Biochemist: A helical methionine, touched by two loops of our starting nanobody, marks this site on the Asp23/Gls24 family envelope stress response protein from Exiguobacterium.

The target is: MPYENGMHSTEGDVNVSRHVVEMIAAVAVKETKHVSFTQEDTKLSERALMKHVKVDESDEGITINLSLYIAYGQSIIKTVTAVQERITQDMDTMLAMTPRSVNVKVVGIQL

The starting binder is: QVQLQESGGGLVQAGGSLRLSCAASGNLRSFILVGWYRQAPGKEREFVAAISNNGGTLYADSVKGRFTISRDNAKNTVYLQMNSLKPEDTAVYYCASGDFDYWGQGTQVTVSS

Predicted complex (target, then binder):
């Protein structure tokens, strides 16, 4: 689905721009302690942050896929769960939608 | 073409308040999401708050309880009410569409201690 600025309304239109979902997920990650998209503290443009979020749409719903770094010494399970719960909550709040799944791949440890 | 224009920035003492406005030249309802972002010198631009078509809101943890985002569809404007301001809130504040295709020019907020 290409960019569709301003074409969607939550009032009876479930076609939400992929980029809006990407933004919500990116914000959730940035606001969750002990996780990041990059191993080092790197400045990223808003569009670059969105590229770290992969959104797949299917007949069964929206799947969100992330590859994240986790802070040294933190519980992987608790931290991943916190990210998954924050994204799910924020999508419900902002879009009245529930993702089918939020999949997190832990790719390393933050430096 | 759609344009976003911020206003309401200025100099304020710590503990004070400001209200920012983001006026859209097109129909504001055509944006699923409108957000406020801020950038202090030498720092990355960071999320502040967002509001959706359905009235849902999100806030960065650093501003929750102090800032309130709202929208007035009749005036085609999104507002950011900023209370209990701190020097660390000093930044240029931008409003943007949720897909980041449209940005305002920014308005400076300076909070003196």
């Amino acid at each position: 689905m290409p960019y569709e600025n301003g074409m969607h309304s939550t009032e009876g239109d479930v076609n939400v721009s992929r980029h809006v979902v990407e933004m919500i997920a990116a914000v959730a990650v940035k606001e969750t302690k002990h996780v990041s998209f990059t191993q080092e503290d790197t400045k990223l443009s808003e569009r670059a942050l969105m590229k770290h979020v992969k959104v797949d749409e299917s007949d069964e719903g929206i799947t969100i896929n992330l590859s994240l770094y986790i802070a040294y010494g933190q519980s992987i399970i608790k931290t991943v769960t916190a990210v998954q719960e924050r994204i799910t909550q924020d999508m419900d709040t902002m879009l009245a939608m529930t993702p089918r799944s939020v999949n997190v791949k832990v790719v390393g440890i933050q430096l | 073409q759609v344009q976003l224009q911020e206003s309401g920035g200025g100099l304020v003492q710590a503990g004070g308040s400001l209200r920012l406005s983001c006026a859209a030249s097109g129909n504001l309802r055509s944006f699923i999401l409108v957000g406020w972002y801020r950038q202090a010198p030498g720092k990355e631009r960071e999320f502040v708050a967002a509001i959706s078509n359905n009235g849902g809101t999100l806030y960065a943890d650093s501003v929750k309880g102090r800032f309130t985002i709202s929208r007035d569809n009749a005036k085609n404007t999104v507002y950011l009410q900023m209370n209990s301001l701190k020097p660390e809130d000093t930044a240029v504040y931008y409003c943007a569409s949720g897909d980041f295709d449209y940005w305002g020019q920014g308005t400076q907020v300076t909070v003196s201690s």

Structural biologist: That is target M94, numbering each chain sequentially rather than by antibody convention. All structures and binding outcomes here are computed, not measured.

Biochemist: Binder F31 has no steady target contact, while L58, in CDR2, rests against target D90 and M94. Is binding lower or higher after F31Y/L58Y?

Structural biologist: Much lower, by prediction. No reliable binding arrangement emerges. A tyrosine ring may be too bulky at 58, though the two mutations aren't separated.

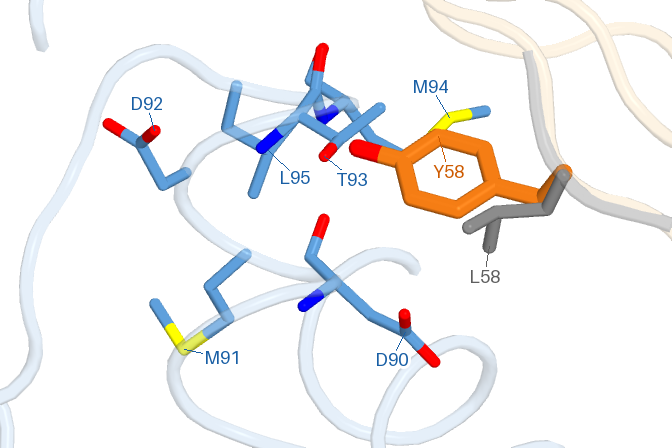
L58Y overlaid on the parent's pose near target D90 and M94, with the old side chain gray, the new one orange and target residues blue. Each close-up shows one of several predicted models, with close polar atoms joined by dashes; the text counts only contacts that most of the models share.

Biochemist: From the same start, does F31Y/L58M gain or lose affinity?

Structural biologist: It gains predicted affinity and becomes the parent sequence for the next step. Y31 has no steady partner, while M58 keeps target D90 and M94 and adds M23 and V27. Both variants carry Y31, so position 58 accounts for the gap between them. Flexible methionine probably follows this largely hydrophobic surface better than a rigid ring.

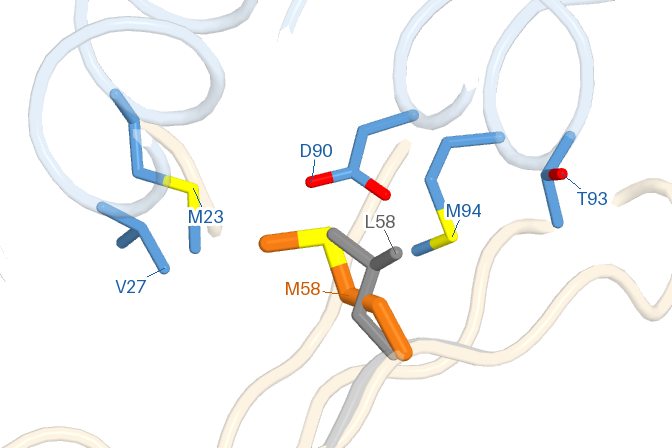
L58M beside target M23, V27, D90 and M94.

Biochemist: In CDR2, A50 grazes target M23 and M94, and Y59 grazes R86. What consequence does A50V/Y59S have?

Structural biologist: Modelled binding weakens, so the parent sequence stays. V50 settles against target M23 and S59 still brushes R86, but binder D61 loses its salt bridge to R86. Either mutation might nudge that charge pair apart.

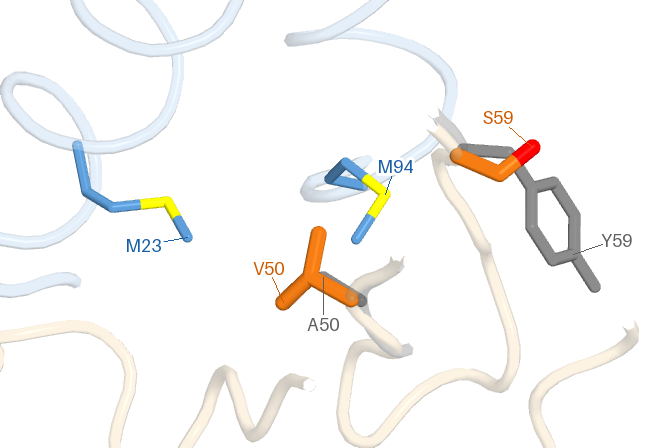
A50V/Y59S with target M23 and M94.

Biochemist: A50D/F100L changes that alanine along with F100 in CDR3, which lies against target M23, E46, R47 and M50. Does binding drop?

Structural biologist: Yes, it is predicted to drop sharply, with no dependable pose. Burying a charge beside the target's methionines could be costly, as could losing the aromatic ring.

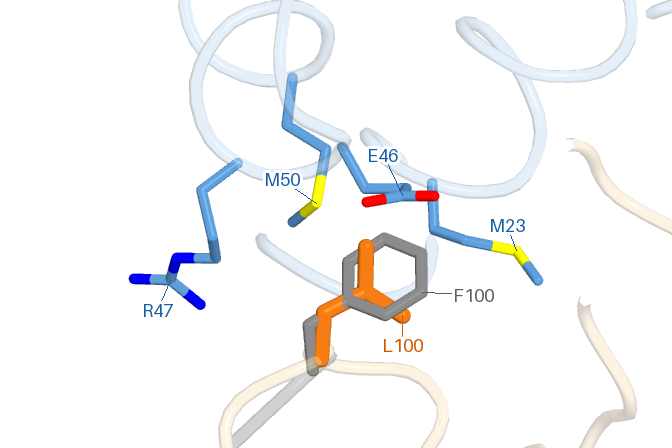
F100L overlaid on the parent's pose near target M23, E46, R47 and M50.

Biochemist: Neither R29 nor Y31, in CDR1, touches the target steadily. What happens with R29L/Y31F?

Structural biologist: Predicted binding goes up. Neither new residue makes a steady contact, so the interface doesn't explain the gain. The parent sequence now carries L29 and M58, with the original F31 restored.

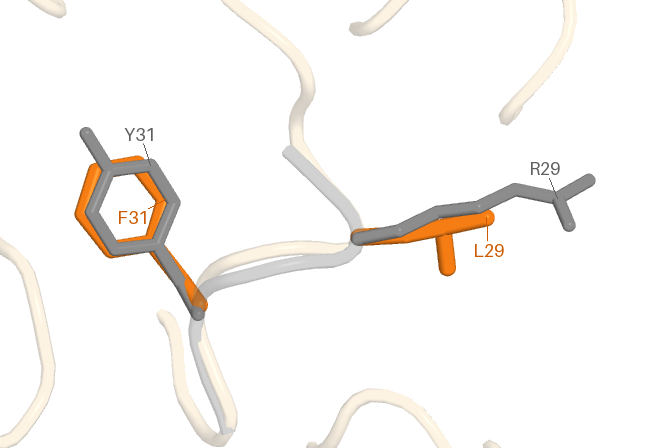
R29L/Y31F, with no target residue near enough to draw.

Biochemist: Binder T57 skims target T93 and M94, while binder D99 skims H19, V20, R47 and M50. Is binding lower or higher after T57S/D99S?

Structural biologist: Far lower in the model. S57 keeps the same light contacts, and S99 brushes target V16, H19 and R47. Binder F47 now meets target E46, but binder R45 loses its salt bridge there, and backbone hydrogen bonds from binder G42 and Y59 to target K43 and R86 disappear. Those indirect losses may explain the cost.

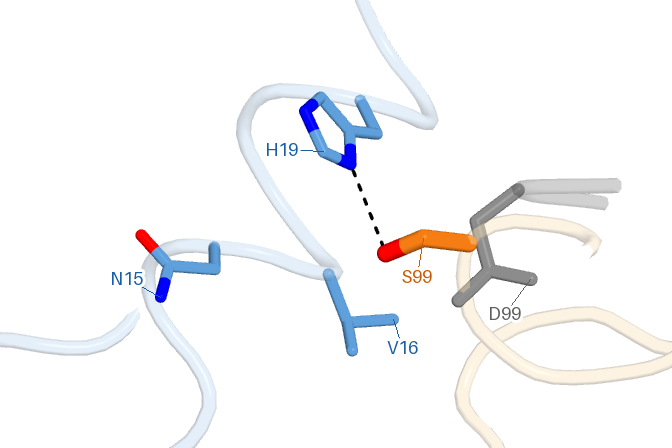
D99S near target N15, V16 and H19.

Biochemist: In the parent sequence, M58 contacts target M23, D90 and M94, and F100 contacts M23, E46 and M50. Does M58L/F100L gain or lose affinity?

Structural biologist: It loses predicted affinity. L58 retains target D90 and M94, and L100 meets E46, R47 and M50, with a backbone hydrogen bond to R47. Neither reaches target M23, a plausible reason for the decline. Binder Y37 gains contact with target E46, but the G42 and Y59 hydrogen bonds go, as does binder E44's salt bridge to target K30.

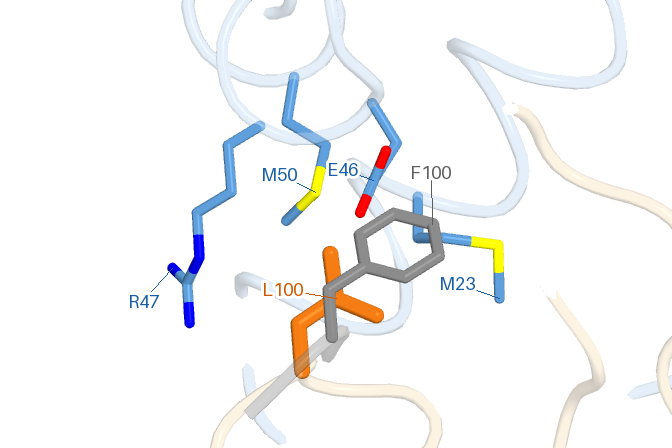
F100L beside target M23, E46, R47 and M50.

Biochemist: Binder G56 and T57 both lightly touch target T93 and M94. What does G56L/T57A do to binding?

Structural biologist: It is expected to become much weaker, and the binder can't be placed reliably. Glycine permits backbone angles that other residues resist, so leucine might distort CDR2, although T57A could contribute.

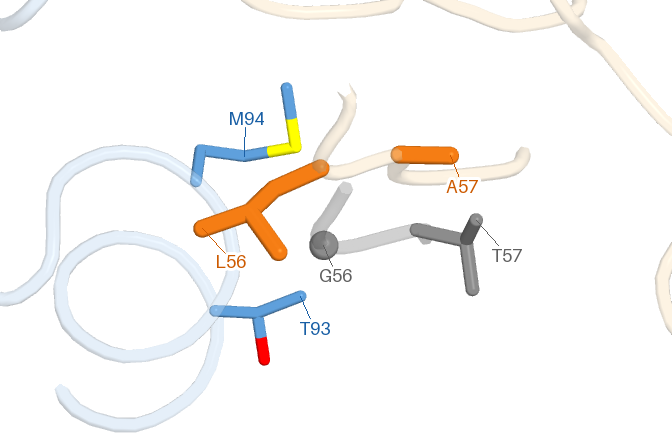
G56L/T57A with target T93 and M94.

Biochemist: Judge G56I/F100N, which replaces that glycine and the ring against target M23, E46 and M50. Does binding drop?

Structural biologist: Yes, computed binding falls steeply, leaving no trustworthy contacts to read. Branched isoleucine may strain the loop, and small, polar asparagine probably covers methionines poorly.

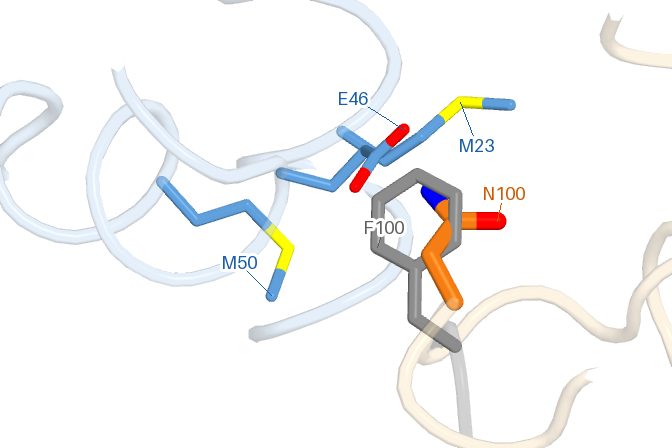
F100N overlaid on the parent's pose near target M23, E46 and M50.

Biochemist: L33, in CDR1, nestles against target V20, M23 and M94, sharing both methionines with binder M58. What happens with L33G/M58E?

Structural biologist: Binding likely goes far down, and the prediction settles on no clear pose. Glycine removes a hydrophobic side chain, while glutamate would bring negative charge near target D90. Either could undermine this patch.

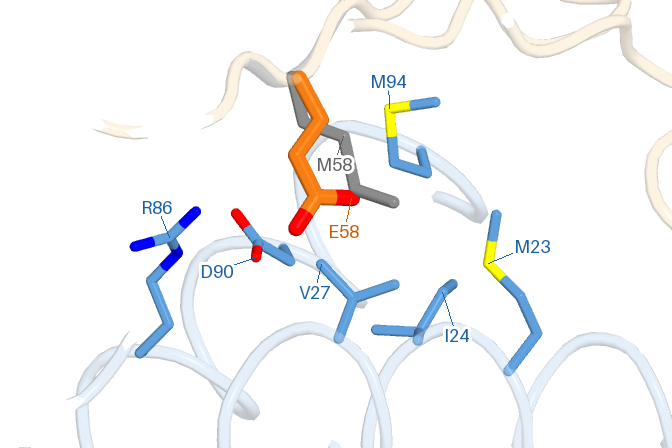
M58E overlaid on the parent's pose near target M23, V27, D90 and M94.

Biochemist: Binder L33 and F100 both lean on target M23. Is binding lower or higher after L33T/F100M?

Structural biologist: The prediction is much lower, without a convincing complex. Threonine is shorter and more polar than leucine, and methionine lacks phenylalanine's flat face, so packing may suffer at both positions.

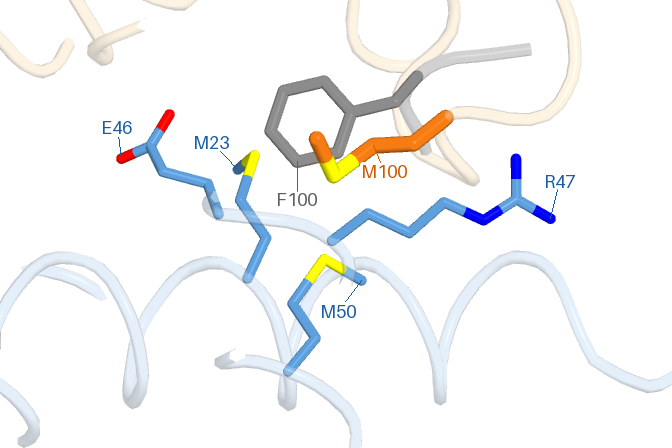
F100M beside target M23, E46, R47 and M50.

Biochemist: At those same positions, does L33A/F100L gain or lose affinity?

Structural biologist: It loses a great deal of predicted affinity, and its placement is uncertain. Both replacements are nonpolar, which suggests that size and shape matter as well as hydrophobicity.

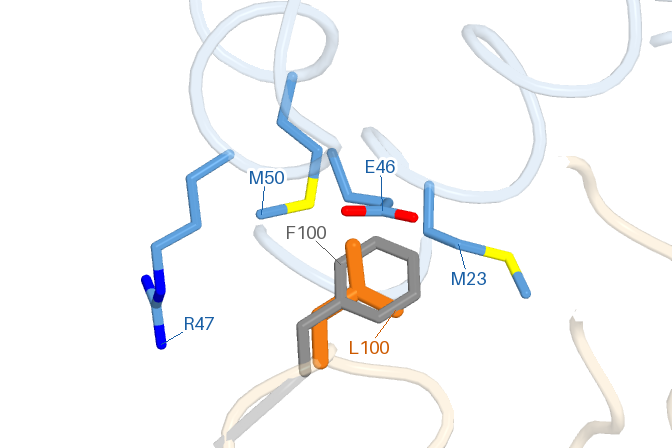
F100L laid onto the parent's pose, with target M23, E46, R47 and M50.

Biochemist: L33A/M58L changes the two binder residues that share target M23 and M94. What is the consequence?

Structural biologist: Modelled binding becomes far weaker. A33 keeps only target V20, and L58 only D90 and M94, so both let go of M23. Binder I32, A50 and D99 pick up target S17, M94 and H19, respectively, while Y59 loses its hydrogen bond to R86. The added contacts apparently can't replace the central packing.

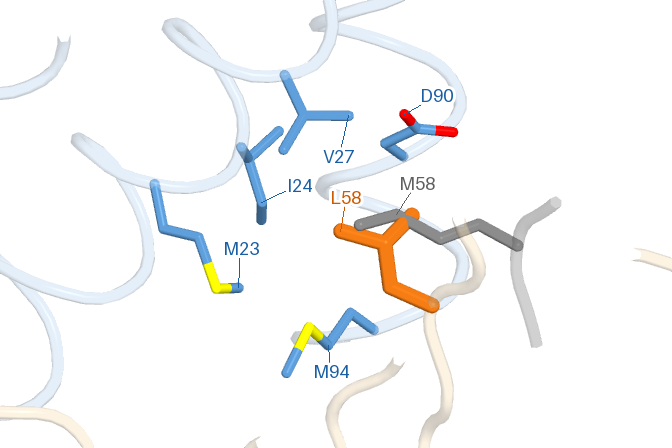
M58L beside target M23, V27, D90 and M94.

Biochemist: Take G56D/F100L, altering the glycine near target T93 and M94 and the ring on M23, E46 and M50. Does binding drop?

Structural biologist: Yes, heavily in the prediction, with no credible pose. Aspartate might restrict CDR2 while leucine covers less surface, but their shares can't be told apart.

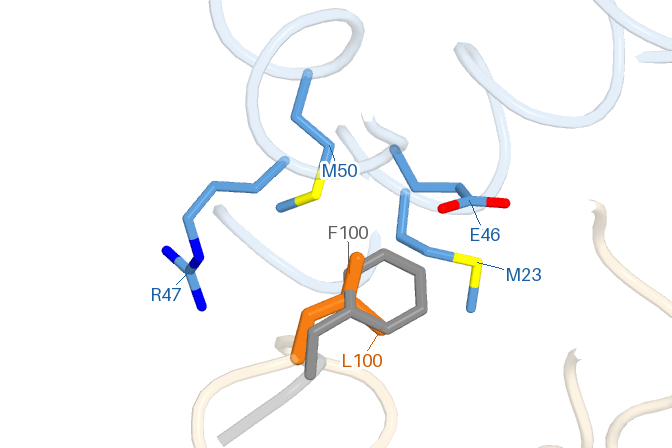
F100L with target M23, E46, R47 and M50.

Biochemist: Binder N54 grazes target T93, M94, L95 and A96, and G56 grazes the first two. What happens with N54S/G56D?

Structural biologist: Computed binding goes down a long way. Neither new residue holds a steady contact, and the binder shifts. Its I32 leaves target V16, G42 loses its hydrogen bond to K43, and E44 its salt bridge to K30. This stretch of CDR2 may help position the whole binder despite touching so lightly.

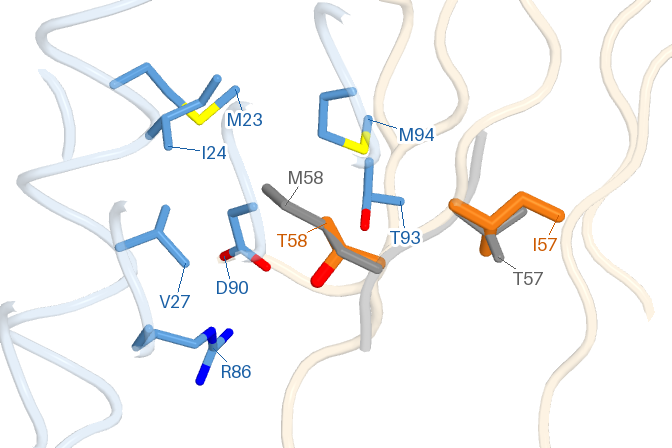
T57I/M58T beside target M23, D90, T93 and M94.

Biochemist: And the step just before that one, T57I/M58T? In the same parent sequence, T57 skims target T93 and M94, and M58 lies on M23, D90 and M94. Is binding lower or higher?

Structural biologist: Much lower by prediction, with no reliable arrangement. Threonine probably lacks methionine's reach, and isoleucine may crowd the loop. Neither this pair nor N54S/G56D is carried forward.

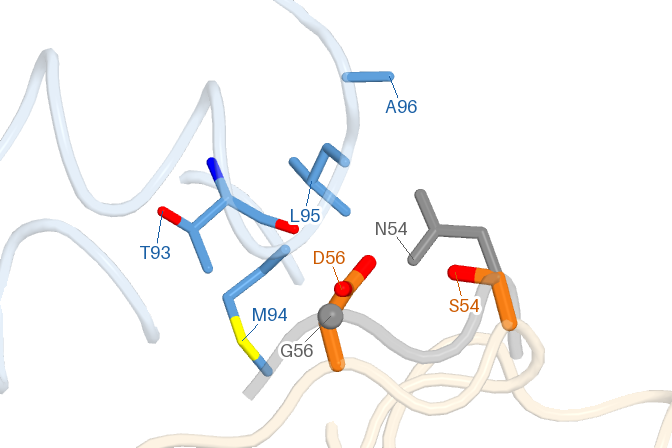
N54S/G56D near target T93, M94, L95 and A96.

Biochemist: Which design comes out best overall?

Structural biologist: The parent sequence from the fifth step, which differs from the start by R29L/L58M. It is predicted to bind better than the start, with a confidently modelled interface.

Its sequence is: QVQLQESGGGLVQAGGSLRLSCAASGNLLSFILVGWYRQAPGKEREFVAAISNNGGTMYADSVKGRFTISRDNAKNTVYLQMNSLKPEDTAVYYCASGDFDYWGQGTQVTVSS

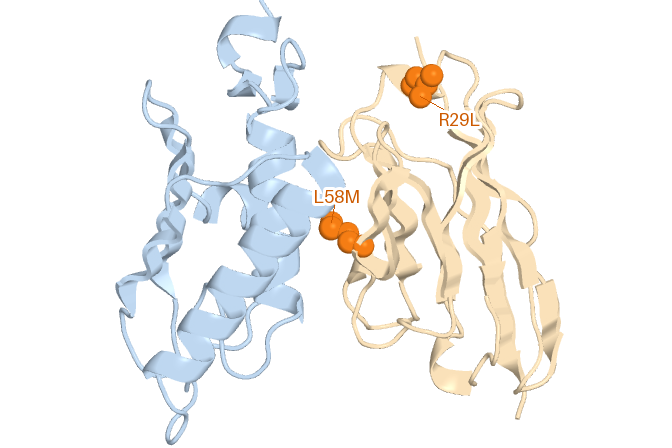
The final complex, with the target pale blue, the binder pale orange and the R29L/L58M side chains as orange spheres.

Biochemist: So what does this target want from a binder?

Structural biologist: The predictions favor substantial hydrophobic side chains around target M23 and M94: leucine at binder position 33, methionine at 58 and phenylalanine at 100, all reaching M23. Binder I32 and F47 extend the packing to target V16 and V27, and S52 hydrogen-bonds to the backbone of M94. Around that patch, binder E44, R45, D61 and D101 form salt bridges with target K30, E46, R86 and R47, respectively.

They also favor keeping binder G56, and the pair L29 and F31, whose benefit the contacts leave unexplained. They disfavor shrinking L33, replacing the F100 ring, or putting a short, acidic or aromatic residue at 58. Because the mutations come in pairs, most of these individual preferences remain inferences.